Side-chain swaps in a nanobody directed at a bacterial SH3 domain-containing protein

The target was an SH3 domain-containing protein from Gammaproteobacteria. Its site spanned strands and loops, where acidic side chains surrounded a cluster of tryptophans.

Target sequence: MEYKVVKDYQDAPESPIRIVKGERLQLVEESNPEGDWANWILCRGENKEGWVPKQILVIENNEVTVLEDYVANEHNLTVGEILVQEHELNGWIWSKKLGNSEELAWAPLNHLRAV

Starting nanobody (VHH) sequence: QVQLVESGGGLVQAGDSLRLSCAASGRTLSSYAMGWFRQALGKEREFVAVIRSFLGRTYYTDSVKGRFTISRDNAKNTVYLQMNSLKPEDTAVYYCARGAGGPGSIGRYLDNYAYWGQGTQVTVSS

Folding the sequences together gives this model.
Amino acid sequence: MEYKVVKDYQDAPESPIRIVKGERLQLVEESNPEGDWANWILCRGENKEGWVPKQILVIENNEVTVLEDYVANEHNLTVGEILVQEHELNGWIWSKKLGNSEELAWAPLNHLRAV
Amino acid sequence: QVQLVESGGGLVQAGDSLRLSCAASGRTLSSYAMGWFRQALGKEREFVAVIRSFLGRTYYTDSVKGRFTISRDNAKNTVYLQMNSLKPEDTAVYYCARGAGGPGSIGRYLDNYAYWGQGTQVTVSS
């Protein structure tokens, strides 16, 4: 499935959080359950922090245990770019830019339109 | 539940300075990003400034960079926007916002924020 960027997105992290299966992290915050980006957890480790899909975590009190290896890459997006979706989760698509790169990263659906 | 109350707006002349305050109810806000947005008449609400919780980094929209400074006082549970060298194009309702909207490392977008204040009017006359 292909999407066209209709709104810029320039919030991609410089150092996306990188986590591995079995890692334990602090749960800092849950995303707004009533927004377009529900079901993300802000996780913090010794020298890292980032948003992680709830689906790959076991949550116990103020900690999480990671269920699979994960890197929180995001695209920076300019209006007019085309993305090819691999899958959708929690208001975002794991995707690559058409004709540019094999790099997979998150892009927010509310900046996109299906084409 | 969080309530945010902006204050410090008013009518000033071009070149003047003004300091906005955003007081939050409840527990300390040190764990959250806090941002300022503004909305001029007939325009969409736009990003002005953000102060991040982790390491306290700050980011600004280009048009206010060097003139505006965001800061926070965790003891008072308050975020400030110091606005220097004001211009007529800074005229807008200014809104304070608290993070926890979801992904994004900086906080430039409305979706980065879960809670909003009622706004305070800033009018800069030429």

All structures and binding outcomes described here were computed predictions, and none was measured. Residues are numbered sequentially along each chain, without an antibody numbering scheme, and belong to the nanobody unless identified as the target's. Each variant was made from, and compared with, the best design up to that point, called the parent sequence.

The first variant, P103L+R108A, altered CDR3. Pro103 had rested against target Trp37, Trp40, Trp51 and Trp92, while Arg108 formed a salt bridge with target Asp11 and a hydrogen bond to the backbone of target Gln10. Predicted binding was weaker, and the starting sequence was retained. No reliable pose emerged. Losing the charge pair or the proline's fit could have been responsible, but the two effects were not separated.

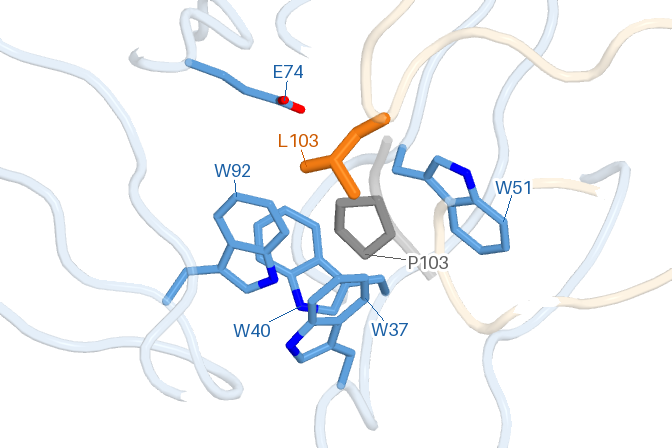
P103L is shown with target Trp37, Trp40, Trp51 and Trp92, with the old side chain in gray, the new one in orange and target residues in blue. The close-ups each come from a single predicted structure, whose polar contacts are dashed; a bond that most other predictions lack is treated as absent in the text.

In F54L+G107S, the swaps fell on CDR2 Phe54, which lay against target Glu49, and CDR3 Gly107, whose backbone hydrogen-bonded to target Asp11. The pair was predicted to destabilize the complex and was dropped. The nanobody could not be placed with confidence, although serine may have restricted a loop conformation open to glycine.

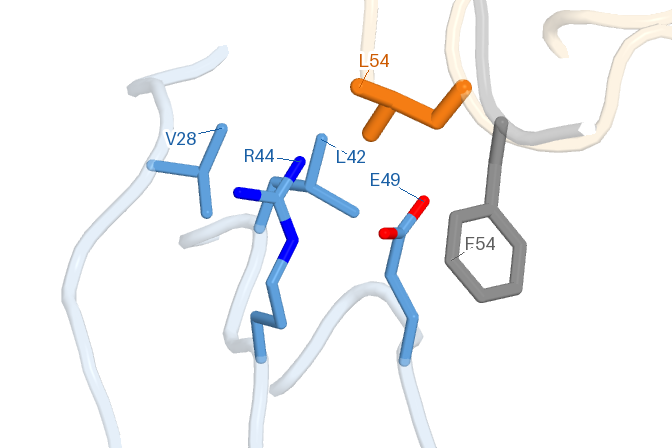
F54L is shown with target Val28, Leu42, Arg44 and Glu49.

N112R+A114D changed two CDR3 residues with only marginal contacts, Asn112 to target Asp11 and Trp37, and Ala114 to target Asn32. Predicted binding was stronger, and this variant became the parent sequence. Arg112 now leaned on target Trp37, and Asp114 contacted and hydrogen-bonded to target Asn32. Arginine suits an aromatic face and a carboxylate suits an amide donor, so either swap may have helped.

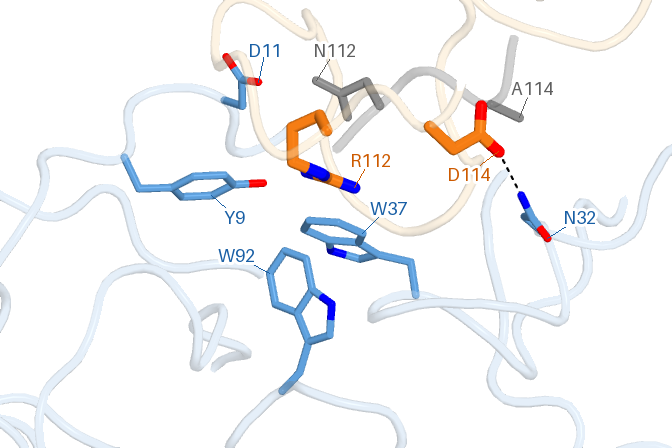
N112R+A114D is shown with target Tyr9, Asp11, Asn32, Trp37 and Trp92.

I106L+R112N replaced CDR3 Ile106, which grazed target Gln10 and Asp11, and reverted the arginine lying on target Trp37. This variant had weaker predicted binding and was set aside. Leu106 contacted target Asp11 and Pro13, while Asn112 touched target Trp37 and hydrogen-bonded to target Asn110. Salt bridges appeared elsewhere, but Gly102 and Ser105 lost hydrogen bonds to target Trp51 and Asp11, respectively, suggesting a less favorable seating of the loop.

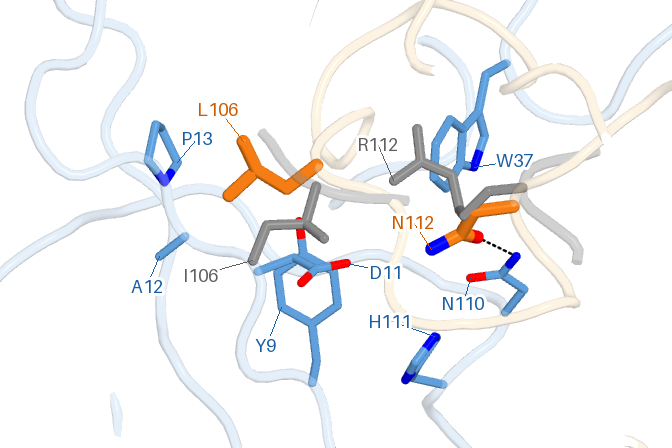
I106L+R112N is shown with target Asp11, Pro13, Trp37 and Asn110.

G104R+Y109N also lay in CDR3. The Gly104 backbone had hydrogen-bonded to target Glu74, and Tyr109 had nestled among target Asp8, Tyr9, Asp11 and His111 while bonding to the backbone of target Gln10. The swaps were predicted to destabilize the complex greatly and were discarded. No dependable pose was obtained. Asparagine probably could not cover the tyrosine's broad footprint, and arginine may have crowded the loop.

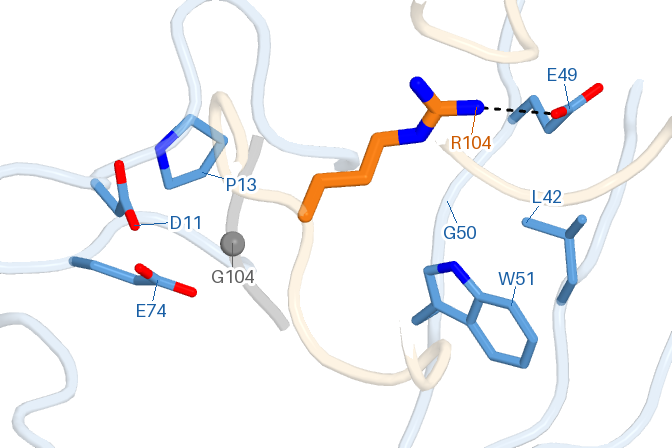
G104R is shown with target Asp11, Glu49, Trp51 and Glu74.

S31T+F54E combined a swap at CDR1 Ser31, which only brushed target Val28 and Glu29, with removal of the ring beside target Glu49. The combination was predicted to stabilize the complex, and both swaps were carried forward. Thr31 settled against target Glu29, and Glu54 formed a salt bridge with target Arg44. The added methyl group, the charge pair or both could explain the gain.

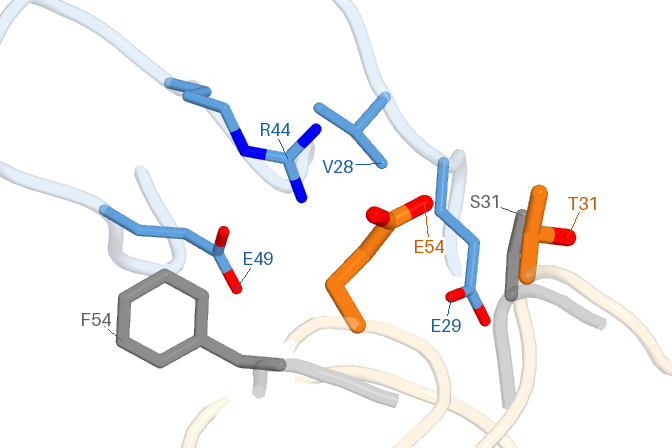
S31T+F54E is shown with target Val28, Glu29, Arg44 and Glu49.

The single swap I106G removed a side chain that by then rested on target Asp11. Predicted binding was stronger, making this the new parent sequence. Gly106 made no persistent target contact. Arg112 gained a hydrogen bond to target Asn110, while the Gly104 and Gly107 backbones lost theirs to target Glu74 and Asp11. The benefit may have come from relaxing the loop or withdrawing a hydrophobic group from an acidic surface.

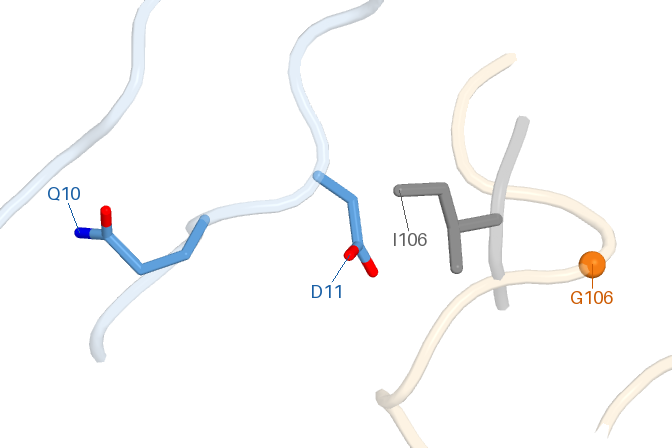
I106G is shown with target Gln10 and Asp11.

R108H+D111Q exchanged two charged CDR3 residues. Arg108 had paired with target Asp11, and Asp111 had paired with target Lys7 while hydrogen-bonding to target Trp37, Asn110 and His111. Predicted binding was much weaker, so the parent sequence stood. His108 still hydrogen-bonded to target Asp11, and Gln111 to target Trp37 and His111, but both salt bridges vanished, as did the bonds from positions 111 and 112 to target Asn110. Largely neutral side chains apparently substituted poorly at one or both positions.

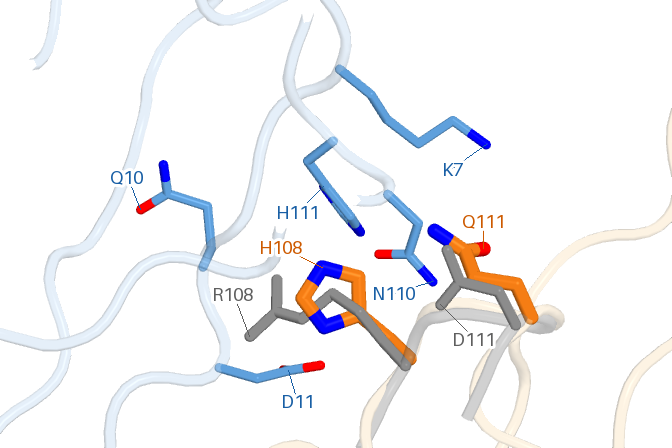
R108H+D111Q is shown with target Lys7, Gln10, Asp11, Asn110 and His111.

Y32V shortened CDR1 Tyr32, which lay against target Glu29 and hydrogen-bonded to it. The swap was predicted to destabilize the complex and was not kept. Val32 retained the contact without the hydrogen bond, and Arg112 came away from target Trp92. A short, branched side chain may have filled this part of the interface less well.

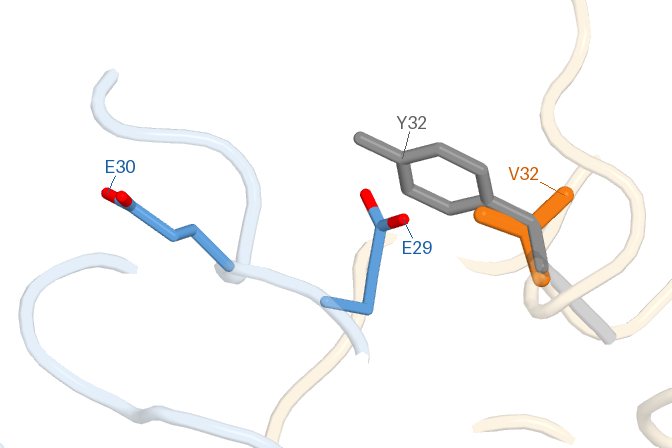
Y32V is shown with target Glu29 and Glu30.

At the base of CDR3, R98H replaced an arginine that scarcely reached target Asn32. Weaker predicted binding left the parent sequence unchanged. His98 merely skimmed target Glu29, but Asp111 lost hydrogen bonds to target Trp37 and His111, and Arg112 moved to those residues from target Trp92. Arg98 may therefore have acted indirectly, by supporting the shape of CDR3.

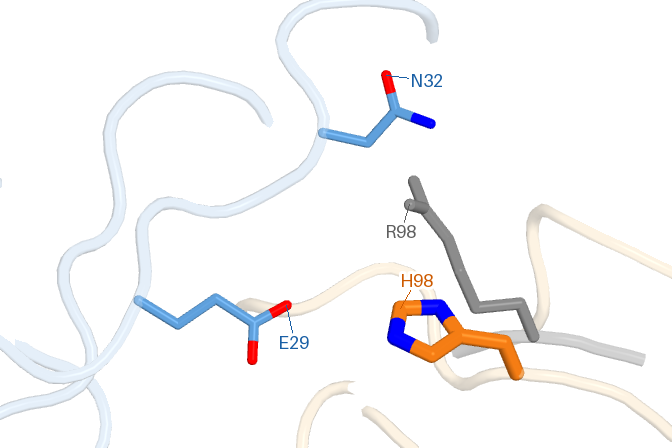
R98H is shown with target Glu29 and Asn32.

G104F+Y109R replaced the glycine lying loosely near target Tyr9, Glu74 and Trp92, and the tyrosine seated against target residues Asp8 to Asp11 and His111. Predicted binding was far weaker, and neither swap was retained. The pose was too uncertain to assign contacts. As with G104R+Y109N, added bulk at 104 could not be distinguished from loss of the ring at 109.

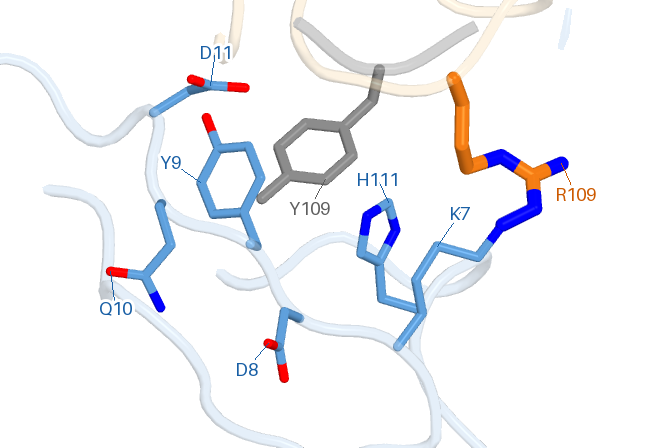
Y109R is shown with target Lys7, Asp8, Tyr9, Gln10, Asp11 and His111.

A100Q+D114L altered two CDR3 residues that each touched target Trp37 and hydrogen-bonded to target Asn32, Ala100 through its backbone. The variant was predicted to destabilize the complex and was abandoned. Gln100 kept its contacts and added others with target Gly35 and the backbone of target Asp36. Leu114 touched target Asn32 without bonding to it, and Asp111 lost its bonds to target Trp37 and His111. These polar losses may have outweighed the glutamine's reach.

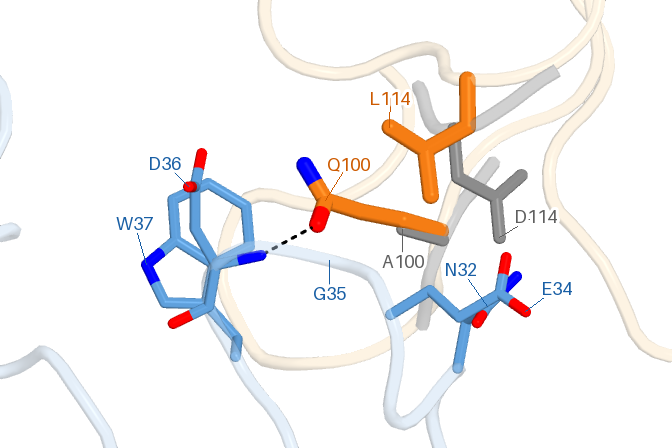
A100Q+D114L is shown with target Asn32, Gly35, Asp36 and Trp37.

Y32Q put a flexible amide in place of the tyrosine bonded to target Glu29. Predicted binding was essentially unchanged, and Tyr32 stayed. Like valine, Gln32 contacted target Glu29 without a hydrogen bond. That bond thus seemed dispensable, and valine's penalty more likely reflected its length or shape.

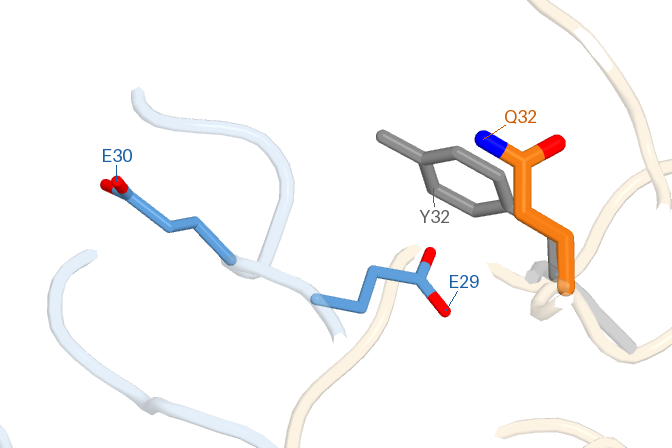
Y32Q is shown with target Glu29 and Glu30.

Y113R replaced a CDR3 tyrosine in only glancing contact with target Trp37. It was predicted to destabilize the complex severely and was rejected. Arg113 found no lasting partner on the target, and the nanobody shifted, losing the Thr31 hydrogen bond to target Glu29, the Ala100 contact with target Trp37 and the Arg108 bond to target Gln10. The aromatic ring probably braced CDR3 from within.

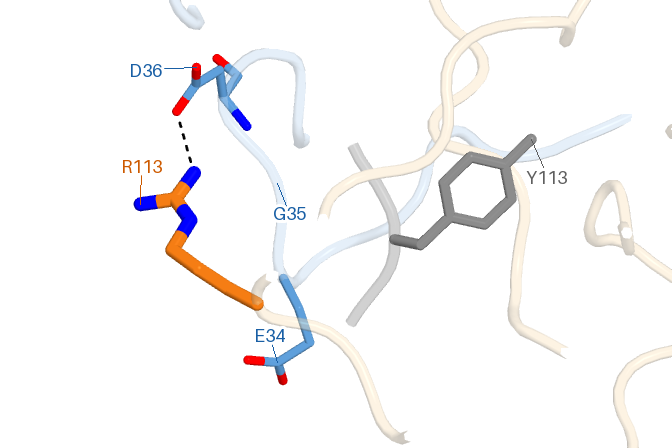
Y113R is shown with target Glu34, Gly35 and Asp36, with the old nanobody superimposed on the new pose.

Y32I+R112Y exchanged the tyrosine on target Glu29 and the arginine that touched target Trp92 and bonded to target Asn110. Predicted binding was about the same, so the parent sequence was kept. Ile32 hardly reached target Glu29. Tyr112 lay on target Tyr9 and hydrogen-bonded to target Asn110 and His111, while Asp111 lost its bond to that histidine. The swaps may each have been neutral, or may have offset one another.

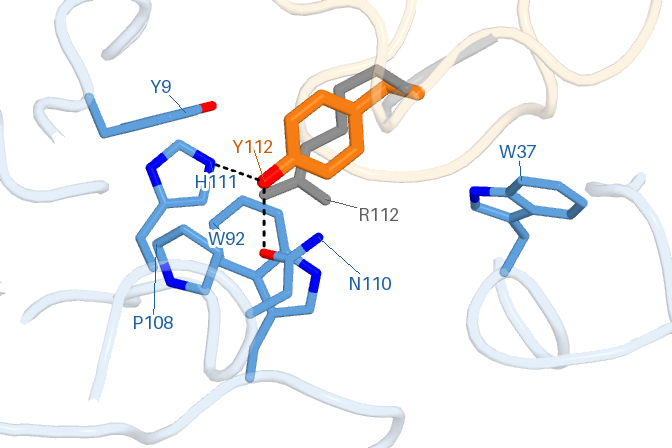
R112Y is shown with target Tyr9, Trp92, Asn110 and His111.

R108Y+D114P replaced the arginine paired with target Asp11 and the aspartate contacting target Asn32 and Trp37. Much weaker predicted binding ruled the variant out. Tyr108 kept a contact with target Gln10 and a backbone bond to target Asp11 but had no salt bridge, and Pro114 held no consistent contact. Tyr109 and Asp111 also lost interactions. Both the missing charges and proline's backbone constraint were plausible causes.

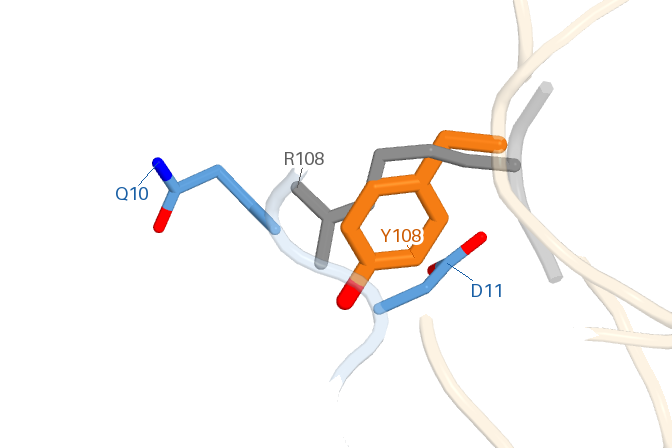
R108Y is shown with target Gln10 and Asp11.

Y32F+P103R removed the hydroxyl from the tyrosine bonded to target Glu29 and replaced the proline then resting on target Trp40 and Trp92. These swaps were predicted to stabilize the complex and entered the parent sequence. Phe32 stayed against target Glu29. Arg103 extended among target Trp40, Trp92 and Trp106, formed a salt bridge with target Glu74, and hydrogen-bonded to target Tyr70 and the backbone of target Ala72. Some contacts elsewhere lapsed, including the Asp111 salt bridge to target Lys7. An aromatic pocket with an acidic partner suits a guanidinium group, making Arg103 the likelier contributor, although it was never tested alone.

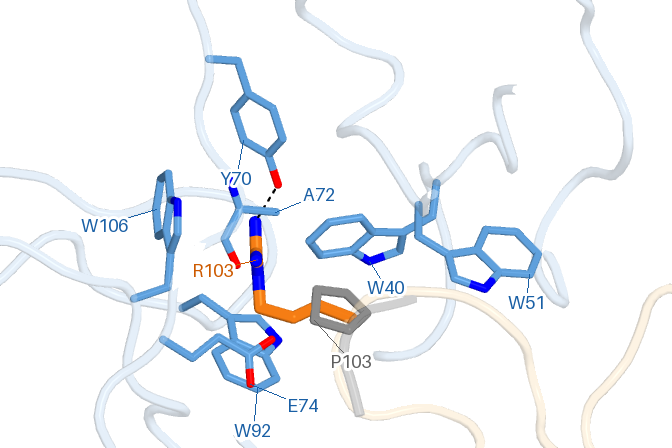
P103R is shown with target Trp40, Tyr70, Ala72, Glu74, Trp92 and Trp106.

D111N+Y113F neutralized the aspartate that bonded to target Asn110 and, through its backbone, to target Trp37, and removed the hydroxyl from the tyrosine near that tryptophan. Predicted binding was weaker, and the swaps were not adopted. Asn111 lost both hydrogen bonds, whereas Phe113 remained in faint contact with target Trp37. The contacts pointed toward position 111, without excluding a structural role for the hydroxyl.

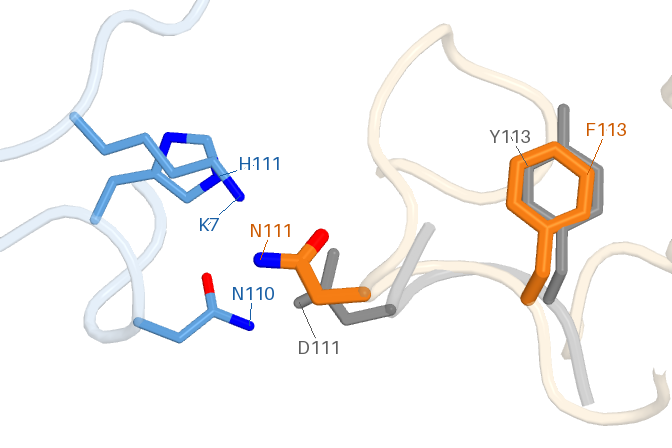
D111N+Y113F is shown with target Lys7, Asn110 and His111.

The best design overall carried S31T+Y32F+F54E+P103R+I106G+N112R+A114D. Its predicted binding was far stronger than that of the starting nanobody, and its interface was modelled with confidence.

Final sequence: QVQLVESGGGLVQAGDSLRLSCAASGRTLSTFAMGWFRQALGKEREFVAVIRSELGRTYYTDSVKGRFTISRDNAKNTVYLQMNSLKPEDTAVYYCARGAGGRGSGGRYLDRYDYWGQGTQVTVSS

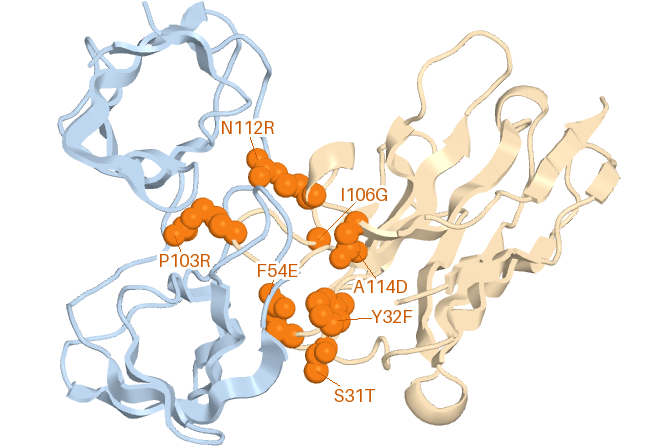
The whole final complex is shown with the target in pale blue, the nanobody in pale orange and the side chains that differ from the start as orange spheres.

The predictions favored an interface carried mainly by CDR3, although many swaps were tested only in pairs. They preferred arginine at 103 in the tryptophan-lined pocket beside target Glu74, arginine at 108 against target Asp11, and tyrosine at 109 along target Lys7 to Asp11. Aspartates at 111 and 114 supplied hydrogen bonds to target Asn110 and Asn32, with a small Ala100 against target Trp37. Arginine suited position 112, where tyrosine was also tolerated in one combination.

Outside CDR3, the favored design placed Thr31 and Phe32 against target Glu29, and the unaltered Arg27 and Arg57 paired with target Glu29 and Glu14. Position 32 accepted an aromatic ring or glutamine more readily than valine. The case for Glu54 was less secure, because in the final model it lay near the like-charged target Glu49 and lacked its earlier salt bridge.

The predictions also favored residues that made little direct contact, namely Arg98, Gly106 and Tyr113, probably because they shaped the loop. They argued against replacing Tyr113 with arginine, and against combinations that removed the charges at 108, 111 or 114, introduced serine at 107, or enlarged Gly104 while giving up Tyr109.